Designing an antibody Fv against peptidyl-prolyl cis-trans isomerase C

The target is peptidyl-prolyl cis-trans isomerase C: MARASARHILVKTREEAEKLKQRLEKGEDFAVLAKKYSLCPSKKQGGDLGEFGPGQMVKAFDDVVFKKALLTIHGPVKTRFGFHLIQTLYRS

The starting Fv, numbered sequentially along each chain: VH: EVKLHQSGAELVNPGASVKISCKAPGYSFTINTIEWVKQRPGHGLEWIGEIILHFRWKNYNEKFKDKATFTADTSSNTAYMQLSSLTSDDSAVYYCAKDFLGYWGQGTTVTVSS VL: DIELTQSPSSMYASLGERVTITCKASQDVDDDLNWFQQKPGKSPKTLIYHATKLMDGVPSRFSGSGSGQDYSLIISSLEFEDMGIYYCLQQASITLTFGGGTKLELK

Here is the predicted structure of the unmutated complex.
Amino acid sequence: MARASARHILVKTREEAEKLKQRLEKGEDFAVLAKKYSLCPSKKQGGDLGEFGPGQMVKAFDDVVFKKALLTIHGPVKTRFGFHLIQTLYRS
Amino acid sequence: EVKLHQSGAELVNPGASVKISCKAPGYSFTINTIEWVKQRPGHGLEWIGEIILHFRWKNYNEKFKDKATFTADTSSNTAYMQLSSLTSDDSAVYYCAKDFLGYWGQGTTVTVSS
Amino acid sequence: DIELTQSPSSMYASLGERVTITCKASQDVDDDLNWFQQKPGKSPKTLIYHATKLMDGVPSRFSGSGSGQDYSLIISSLEFEDMGIYYCLQQASITLTFGGGTKLELK
């Protein structure tokens, strides 16, 4: 059974997500930006969502975690909650 | 196949509270998202809200935010919904569902005596 | 909230007939539209997710179509076990909403 670990930052607008993505790509710390800017309660853990299996997240999020490259910052990914920046840390 | 098992029917007095349980078999999956849905006779389906464990998030339909409270016990793979200050309008069948309404429990009938 | 309007609210149909049920959203839901079947005395069962994708175990006579604001559930050849109430649901916004339902009865 496949498992993955990921972290994310959730913001309200695409523009906010794009600006944070640029900062991450320039080397700013993901956990620091998540704690400061994320709208999701997971911000308290630096955006960490722990380990989960396929289908446990909304589809757009799930597709990134289980189908896209590891360690790359993906997004903005739109869900009914807003815009996500997602980094898959490992996948088994 | 995954089955959700809800607690049994409730007959309660107005003003009381009730707590409905929704259990997934521990050997087949771990609960992440549970949706709660209300169905009154003749009124179709109404979304009450959800609990999303990996996000540590609870989202309530505004109509129910002062009526329903969601909790979960991850060690027992069980989610709960408490309904407070019950009135006759709360008499309904209540469903839980997992995986964003992909798989449904059998329903729990709540009857508020009038 | 996104309002979903189902048509018809009820209908009669004969065995073997092609049945079409529609769901119109008050705004674009970008294919985040599901279809459910509820038989008398039973819990709802998901038939279609993401507008067109069939859940495992659902007979191939069921299909979904549409985009934007306009969606349809199609039963290509009605069978006796298909009687019940059909609901659409949108998952495009934080608050999820159901259509009012379509009761399908045997003629």

Every structure and effect on binding here is a model's prediction, presumably reasonable but not measured.

Step 1. The first mutations are H:T30I, H:I52V, H:R56D and L:S93G (H: and L: mark the heavy and light chains; target residues have no prefix). Initially, the H:T30 backbone hydrogen-bonds to Q56, H:I52 rests on F81, H:R56 lies against Q45 and L:S93 grazes R80. Together the mutations severely compromise predicted affinity. The variant has no reliable placement on the target, so I can't assign blame, and the starting design remains the current lead.

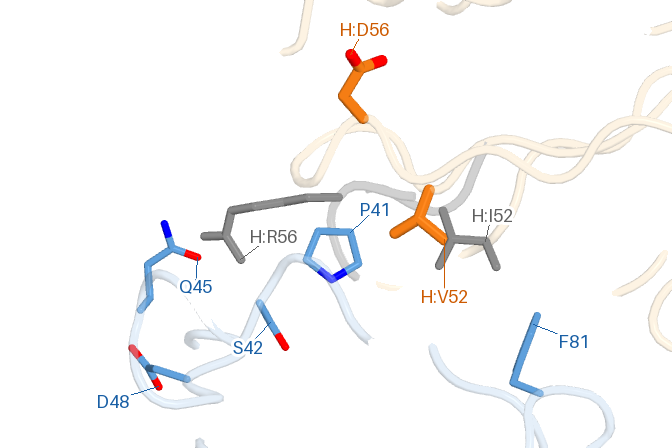
H:R56D and H:I52V overlaid on the earlier pose, with old side chains in gray, new ones in orange and target residues, including Q45 and F81, in blue. The close-ups each come from a single predicted structure, whose polar contacts are dashed; only those that persist from model to model count as bonds in the text.

Step 2. Next come H:N32D, H:R56Y, H:F100R and L:Q91I. H:N32 hydrogen-bonds to the Q56 backbone, H:R56 meets Q45, H:F100 in CDR-H3 covers M57 and V58, and L:Q91 skims R80. If I had to sum up the prediction, it would be much worse. No convincing complex forms. Putting a charge against M57 and V58 may be costly, though that change isn't tested alone.

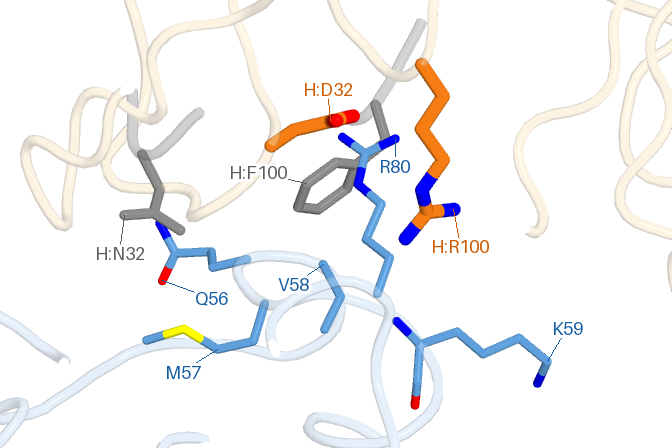
H:F100R and H:N32D, with target residues Q56, M57 and V58.

Step 3. H:T30S removes a methyl group from the CDR-H1 residue whose backbone bonds to Q56. The computed verdict is beneficial, and this becomes the current lead. Serine keeps the same hydrogen bond, so the contacts don't explain the gain.

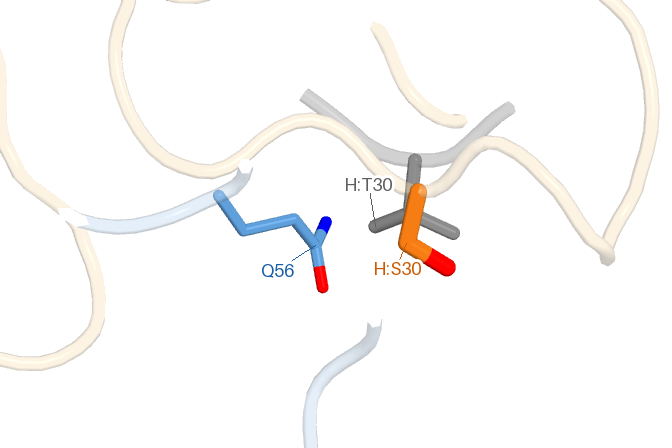
H:T30S beside target residue Q56.

Step 4. H:H54N, H:F55W and H:R56D in CDR-H2 are combined with L:I94R. H:H54 bonds to the L49 backbone and touches F52 and M57, while H:F55 nests among H8, C40, L49, M57, F61, F81 and H84. H:R56 bonds to Q45, and the L:I94 backbone to R80. Once mutated, the binder is expected to grip more loosely than the current lead. The pose shifts, with H:W55 against L10, L39, C40 and P41. H:N54 only brushes P41, H:D56 has no stable partner, and L:R94 bonds to the R80 backbone. Tryptophan may be too large for the phenylalanine's pocket, but the other mutations could contribute.

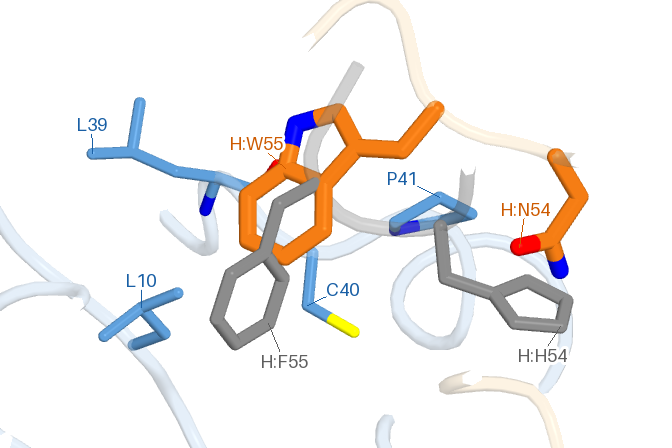
H:F55W and H:H54N near target residues L10, L39, C40 and P41, with the old binder overlaid on the new pose.

Step 5. H:I52V, now alone, shortens the CDR-H2 side chain resting on F81. With it installed, the Fv is predicted to be an inferior binder. Valine makes no persistent contact, probably because it cannot reach the ring in this pose.

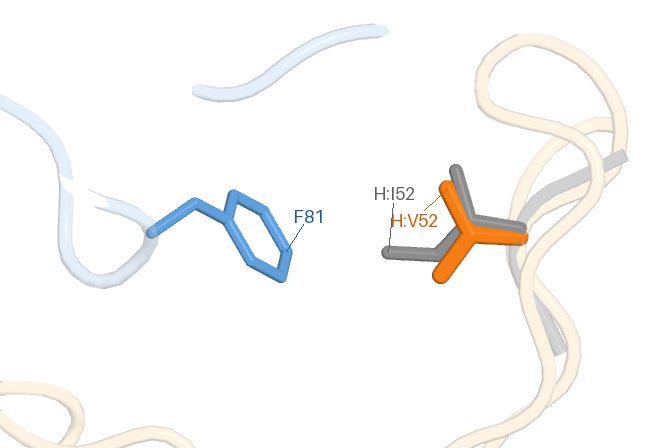
H:I52V beside target residue F81.

Step 6. This step makes H:S28R, H:F55M, H:R56K and H:D99Y. H:S28 and H:D99 lightly touch R3 and G55 respectively, H:F55 fills its largely hydrophobic pocket, and H:R56 bonds to Q45. The set sharply reduces modelled affinity. No dependable pose emerges; losing the pocket's aromatic occupant is one possible cause.

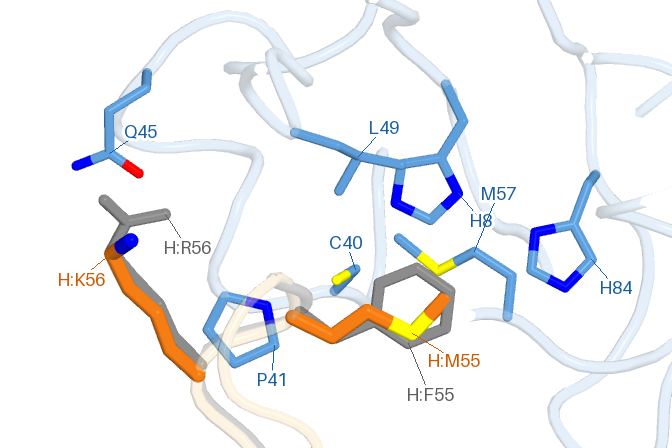
H:F55M and H:R56K, with target residues including H8, Q45, L49, M57 and H84.

Step 7. H:H54R replaces the histidine that bonds to the L49 backbone and lies against F52 and M57. In short, the prediction is far worse. Arginine finds no lasting contact and H:R56 stops packing against Q45, although L:H50 picks up K59. With these neighbours and this pose, the long, charged side chain apparently cannot substitute for the compact ring.

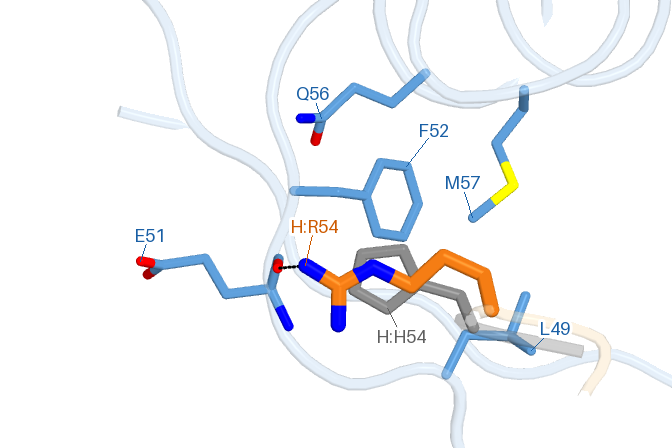
H:H54R, with target residues L49, F52 and M57.

Step 8. H:R56D, H:F100I, H:G102R and L:S93D go in together. In the current lead, H:R56 bonds to Q45, H:F100 touches V58, H:G102 has no regular partner and L:S93 grazes R80. The modelled verdict is beneficial, and all four are carried forward. H:I100 contacts M57 and V58, and H:R102 reaches from CDR-H3 to hydrogen-bond with the backbone of P54 and G55. H:D56 lets go of the target, while L:D93 stays marginal. The pose also shifts: H:F29 settles on E51 and F52, and H:S30 pairs backbone to backbone with E51. Lost are the H:H54 bond to L49 and the packing of H:N32 against Q56 and H:I52 against F81. I suspect the new CDR-H1 and CDR-H3 contacts outweigh these losses, but no single mutation can take the credit.

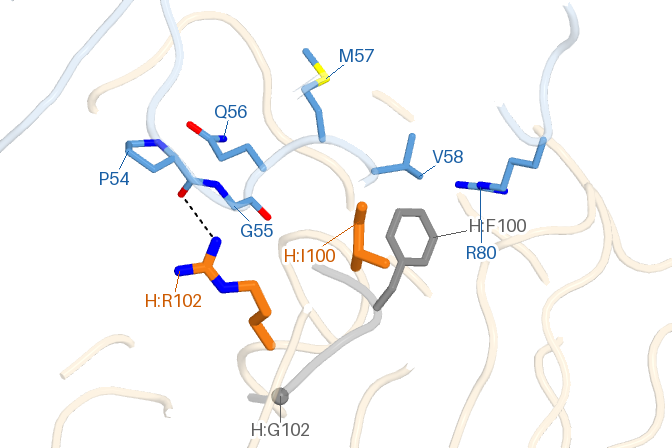
H:F100I and H:G102R, with target residues P54, G55, M57 and V58.

Step 9. The mutations are H:F55R, H:D99E, L:D30N and L:D32G. H:F55 now lies on P41, S42 and L49, and H:D99 brushes G55 and Q56. In CDR-L1, L:D30 skims K59 and L:D32 bonds to its backbone. Once these are made, the predicted grip is far looser than the current lead's. There is no trustworthy pose to inspect, but removing two acids near a lysine and swapping a packed ring for a charge could both hurt.

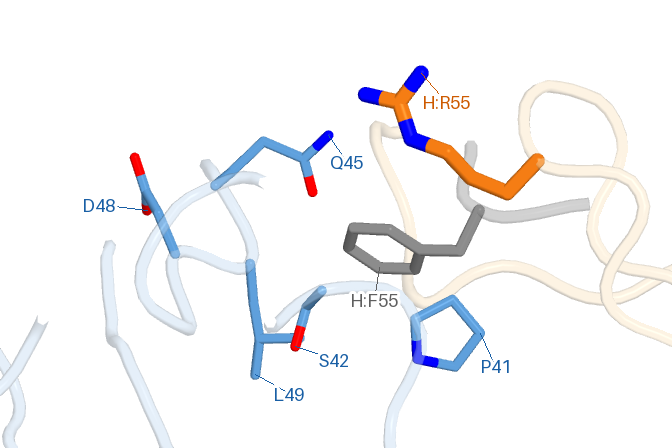
H:F55R overlaid on the earlier pose, near target residues P41, S42 and L49.

Step 10. Here H:F29Q, H:D99S, H:R102Y and L:D31H are combined. H:F29 spreads over E51, F52, G53 and Q56, H:D99 grazes G55 and Q56, H:R102 bonds to P54 and G55, and L:D31 leans on K59. With these installed, the model gives a greatly inferior binder. It cannot place the Fv with confidence, perhaps because aromatic packing and arginine's hydrogen bonds are removed together.

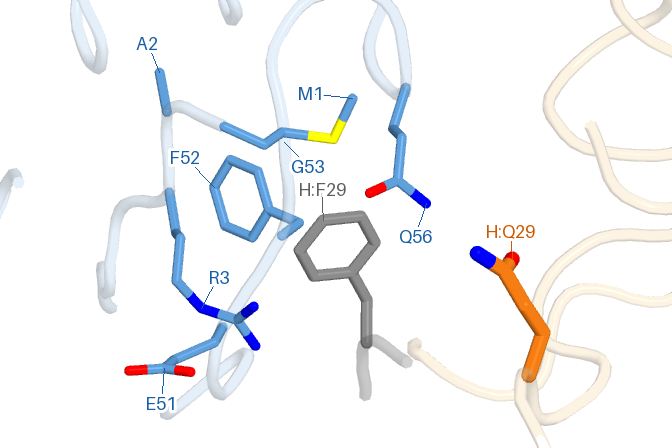
H:F29Q overlaid on the earlier pose, near target residues E51, F52, G53 and Q56.

Step 11. H:I100Y puts a phenol where isoleucine meets M57 and V58. The mutation compromises predicted affinity. Tyrosine keeps both contacts and adds Q56, and H:D99 gains a hydrogen bond to Q56, so the contacts alone don't explain the loss. A bulky ring with a polar tip may fit this patch less comfortably than an aliphatic side chain.

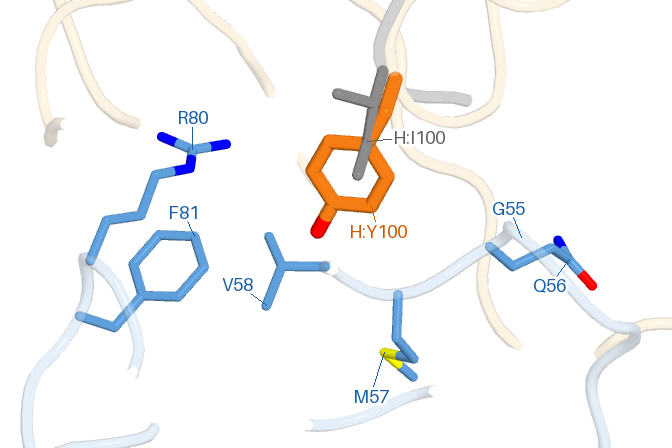
H:I100Y, with target residues Q56, M57 and V58.

Step 12. H:S30P and H:I31L alter neighbours in CDR-H1. H:S30 touches G50 and pairs with the E51 backbone; H:I31 contacts L49, F52 and M57, and its backbone bonds to Q56. My summary of the prediction is much worse. H:P30 touches only L49, and H:L31 keeps L49 and M57 but loses F52 and Q56. H:F55 also leaves L49, and H:I100 leaves V58. Proline lacks an amide hydrogen and restricts the backbone, which could break the pairing, though leucine may share the blame.

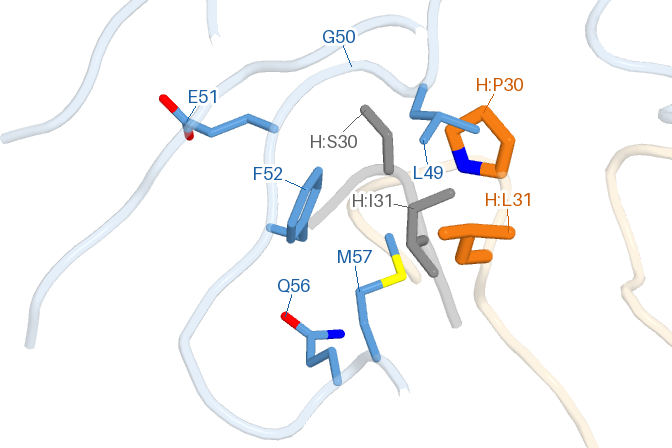
H:I31L and H:S30P, with target residues L49, G50, E51, F52 and M57.

Step 13. H:F55Y is paired with L:H50Q. H:F55 sits against P41, S42 and L49, while L:H50 in CDR-L2 bonds to the backbone of M57 and K59 and contacts K59 and D62. The computed verdict is strongly detrimental. Tyrosine trades L49 for a bond to the D48 backbone, glutamine keeps only the K59 packing, and H:F29 comes away from E51, F52 and Q56. The histidine's lost bonds may matter, but the two effects can't be separated.

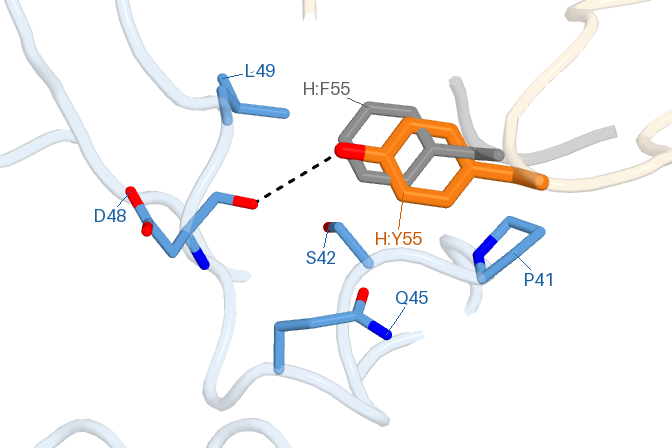
H:F55Y, with target residues P41, S42, D48 and L49.

Step 14. L:H50R changes only that histidine, the partner of M57, K59 and D62. Once it is made, the binder is expected to hold far more loosely than the current lead. Arginine merely lies against K59. H:I100 loses M57, H:R102 its packing on G55, and L:D32 its bond to K59. I infer that the compact imidazole suits this stretch of backbone and helps seat the neighbouring loops.

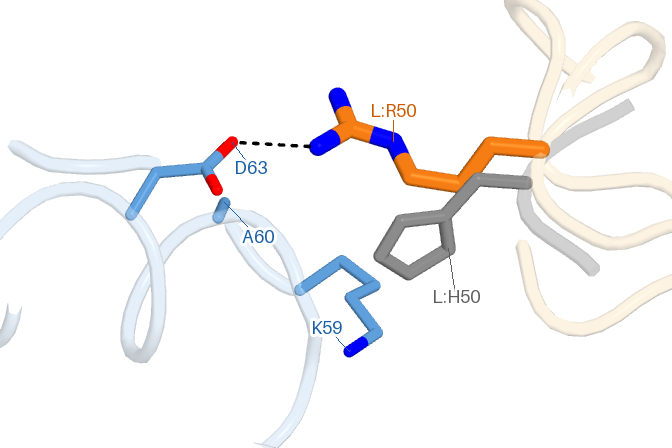
L:H50R near target residues K59, A60 and D63, with the old binder overlaid on the new pose.

Step 15. H:I100L moves the branch point of the side chain on M57 and V58. With leucine installed, the Fv is predicted to be a superior binder and becomes the current lead. Leucine keeps both contacts and adds Q56, while L:D32 gains packing against K59. Tyrosine reaches the same residues, so the advantage probably lies in aliphatic shape.

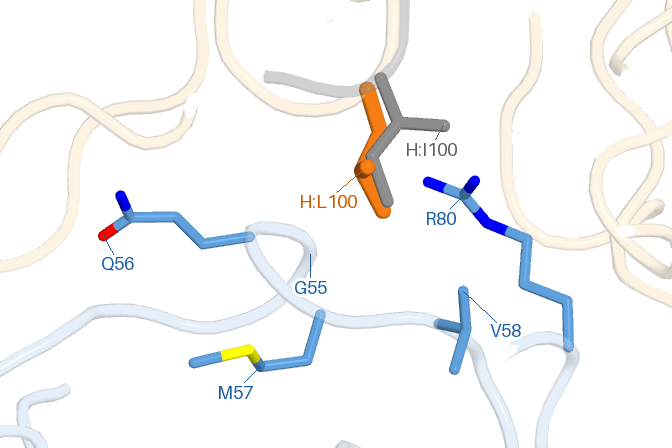
H:I100L, with target residues Q56, M57 and V58.

Step 16. H:I31F is combined with H:H54R. H:I31 contacts L49, F52 and M57 and bonds through its backbone to Q56, whereas H:H54 now has no stable contact. The pair boosts predicted affinity and is kept. H:F31 retains those interactions and adds a backbone pairing with E51. H:R54 forms a salt bridge with D48 and lies along L49 and G50. Packing is lost between H:F29 and Q56, H:S30 and G50, and H:W57 and L10. Unlike in step 7, arginine displaces no histidine contacts and finds an acid, which may explain the difference, although its contribution can't be separated from phenylalanine's.

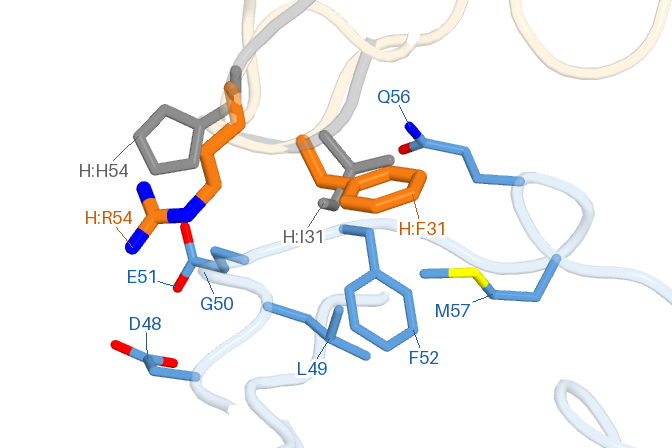
H:I31F and H:H54R, with target residues D48, L49, E51, F52 and M57.

This last design is the best overall and is predicted to bind far better than the start. It carries H:T30S, H:I31F, H:H54R, H:R56D, H:F100L, H:G102R and L:S93D.

Its sequence: VH: EVKLHQSGAELVNPGASVKISCKAPGYSFSFNTIEWVKQRPGHGLEWIGEIILRFDWKNYNEKFKDKATFTADTSSNTAYMQLSSLTSDDSAVYYCAKDLLRYWGQGTTVTVSS VL: DIELTQSPSSMYASLGERVTITCKASQDVDDDLNWFQQKPGKSPKTLIYHATKLMDGVPSRFSGSGSGQDYSLIISSLEFEDMGIYYCLQQADITLTFGGGTKLELK

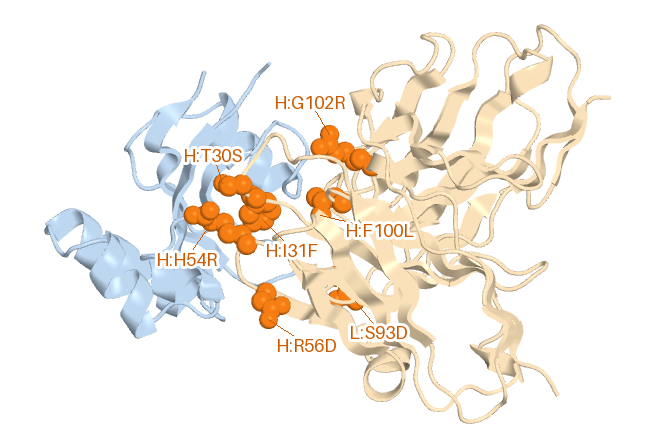
The final complex, with the target in pale blue, the binder in pale orange and side chains that differ from the start as orange spheres.

The predictions favor a binder that follows the target from D48 to K59, covering its hydrophobic side chains and hydrogen-bonding to its backbone. In CDR-H1, that means aromatic H:F29 and H:F31 against F52, with a small H:S30 paired to E51. In CDR-H3, they favor aliphatic H:L100 on M57 and V58, with H:R102 donating a hydrogen bond to G55. On the light chain, L:H50 and L:D32 hold the backbone around K59. CDR-H2 supplies the rings of H:F55 and H:W57 near P41, plus salt bridges from H:R54 to D48 and H:E50 to R80, though several of these roles are read from the structure without a test of their own.

The predictions disfavor tyrosine at H:100, arginine at L:50 and, in the earlier pose, valine at H:52. Proline at H:30 and replacements for H:F55 also look risky, but only on the evidence of combined mutations. Extra contacts do not guarantee better predicted binding, and as H:H54R suggests, a rejected mutation can deserve another look once the pose and its neighbours change.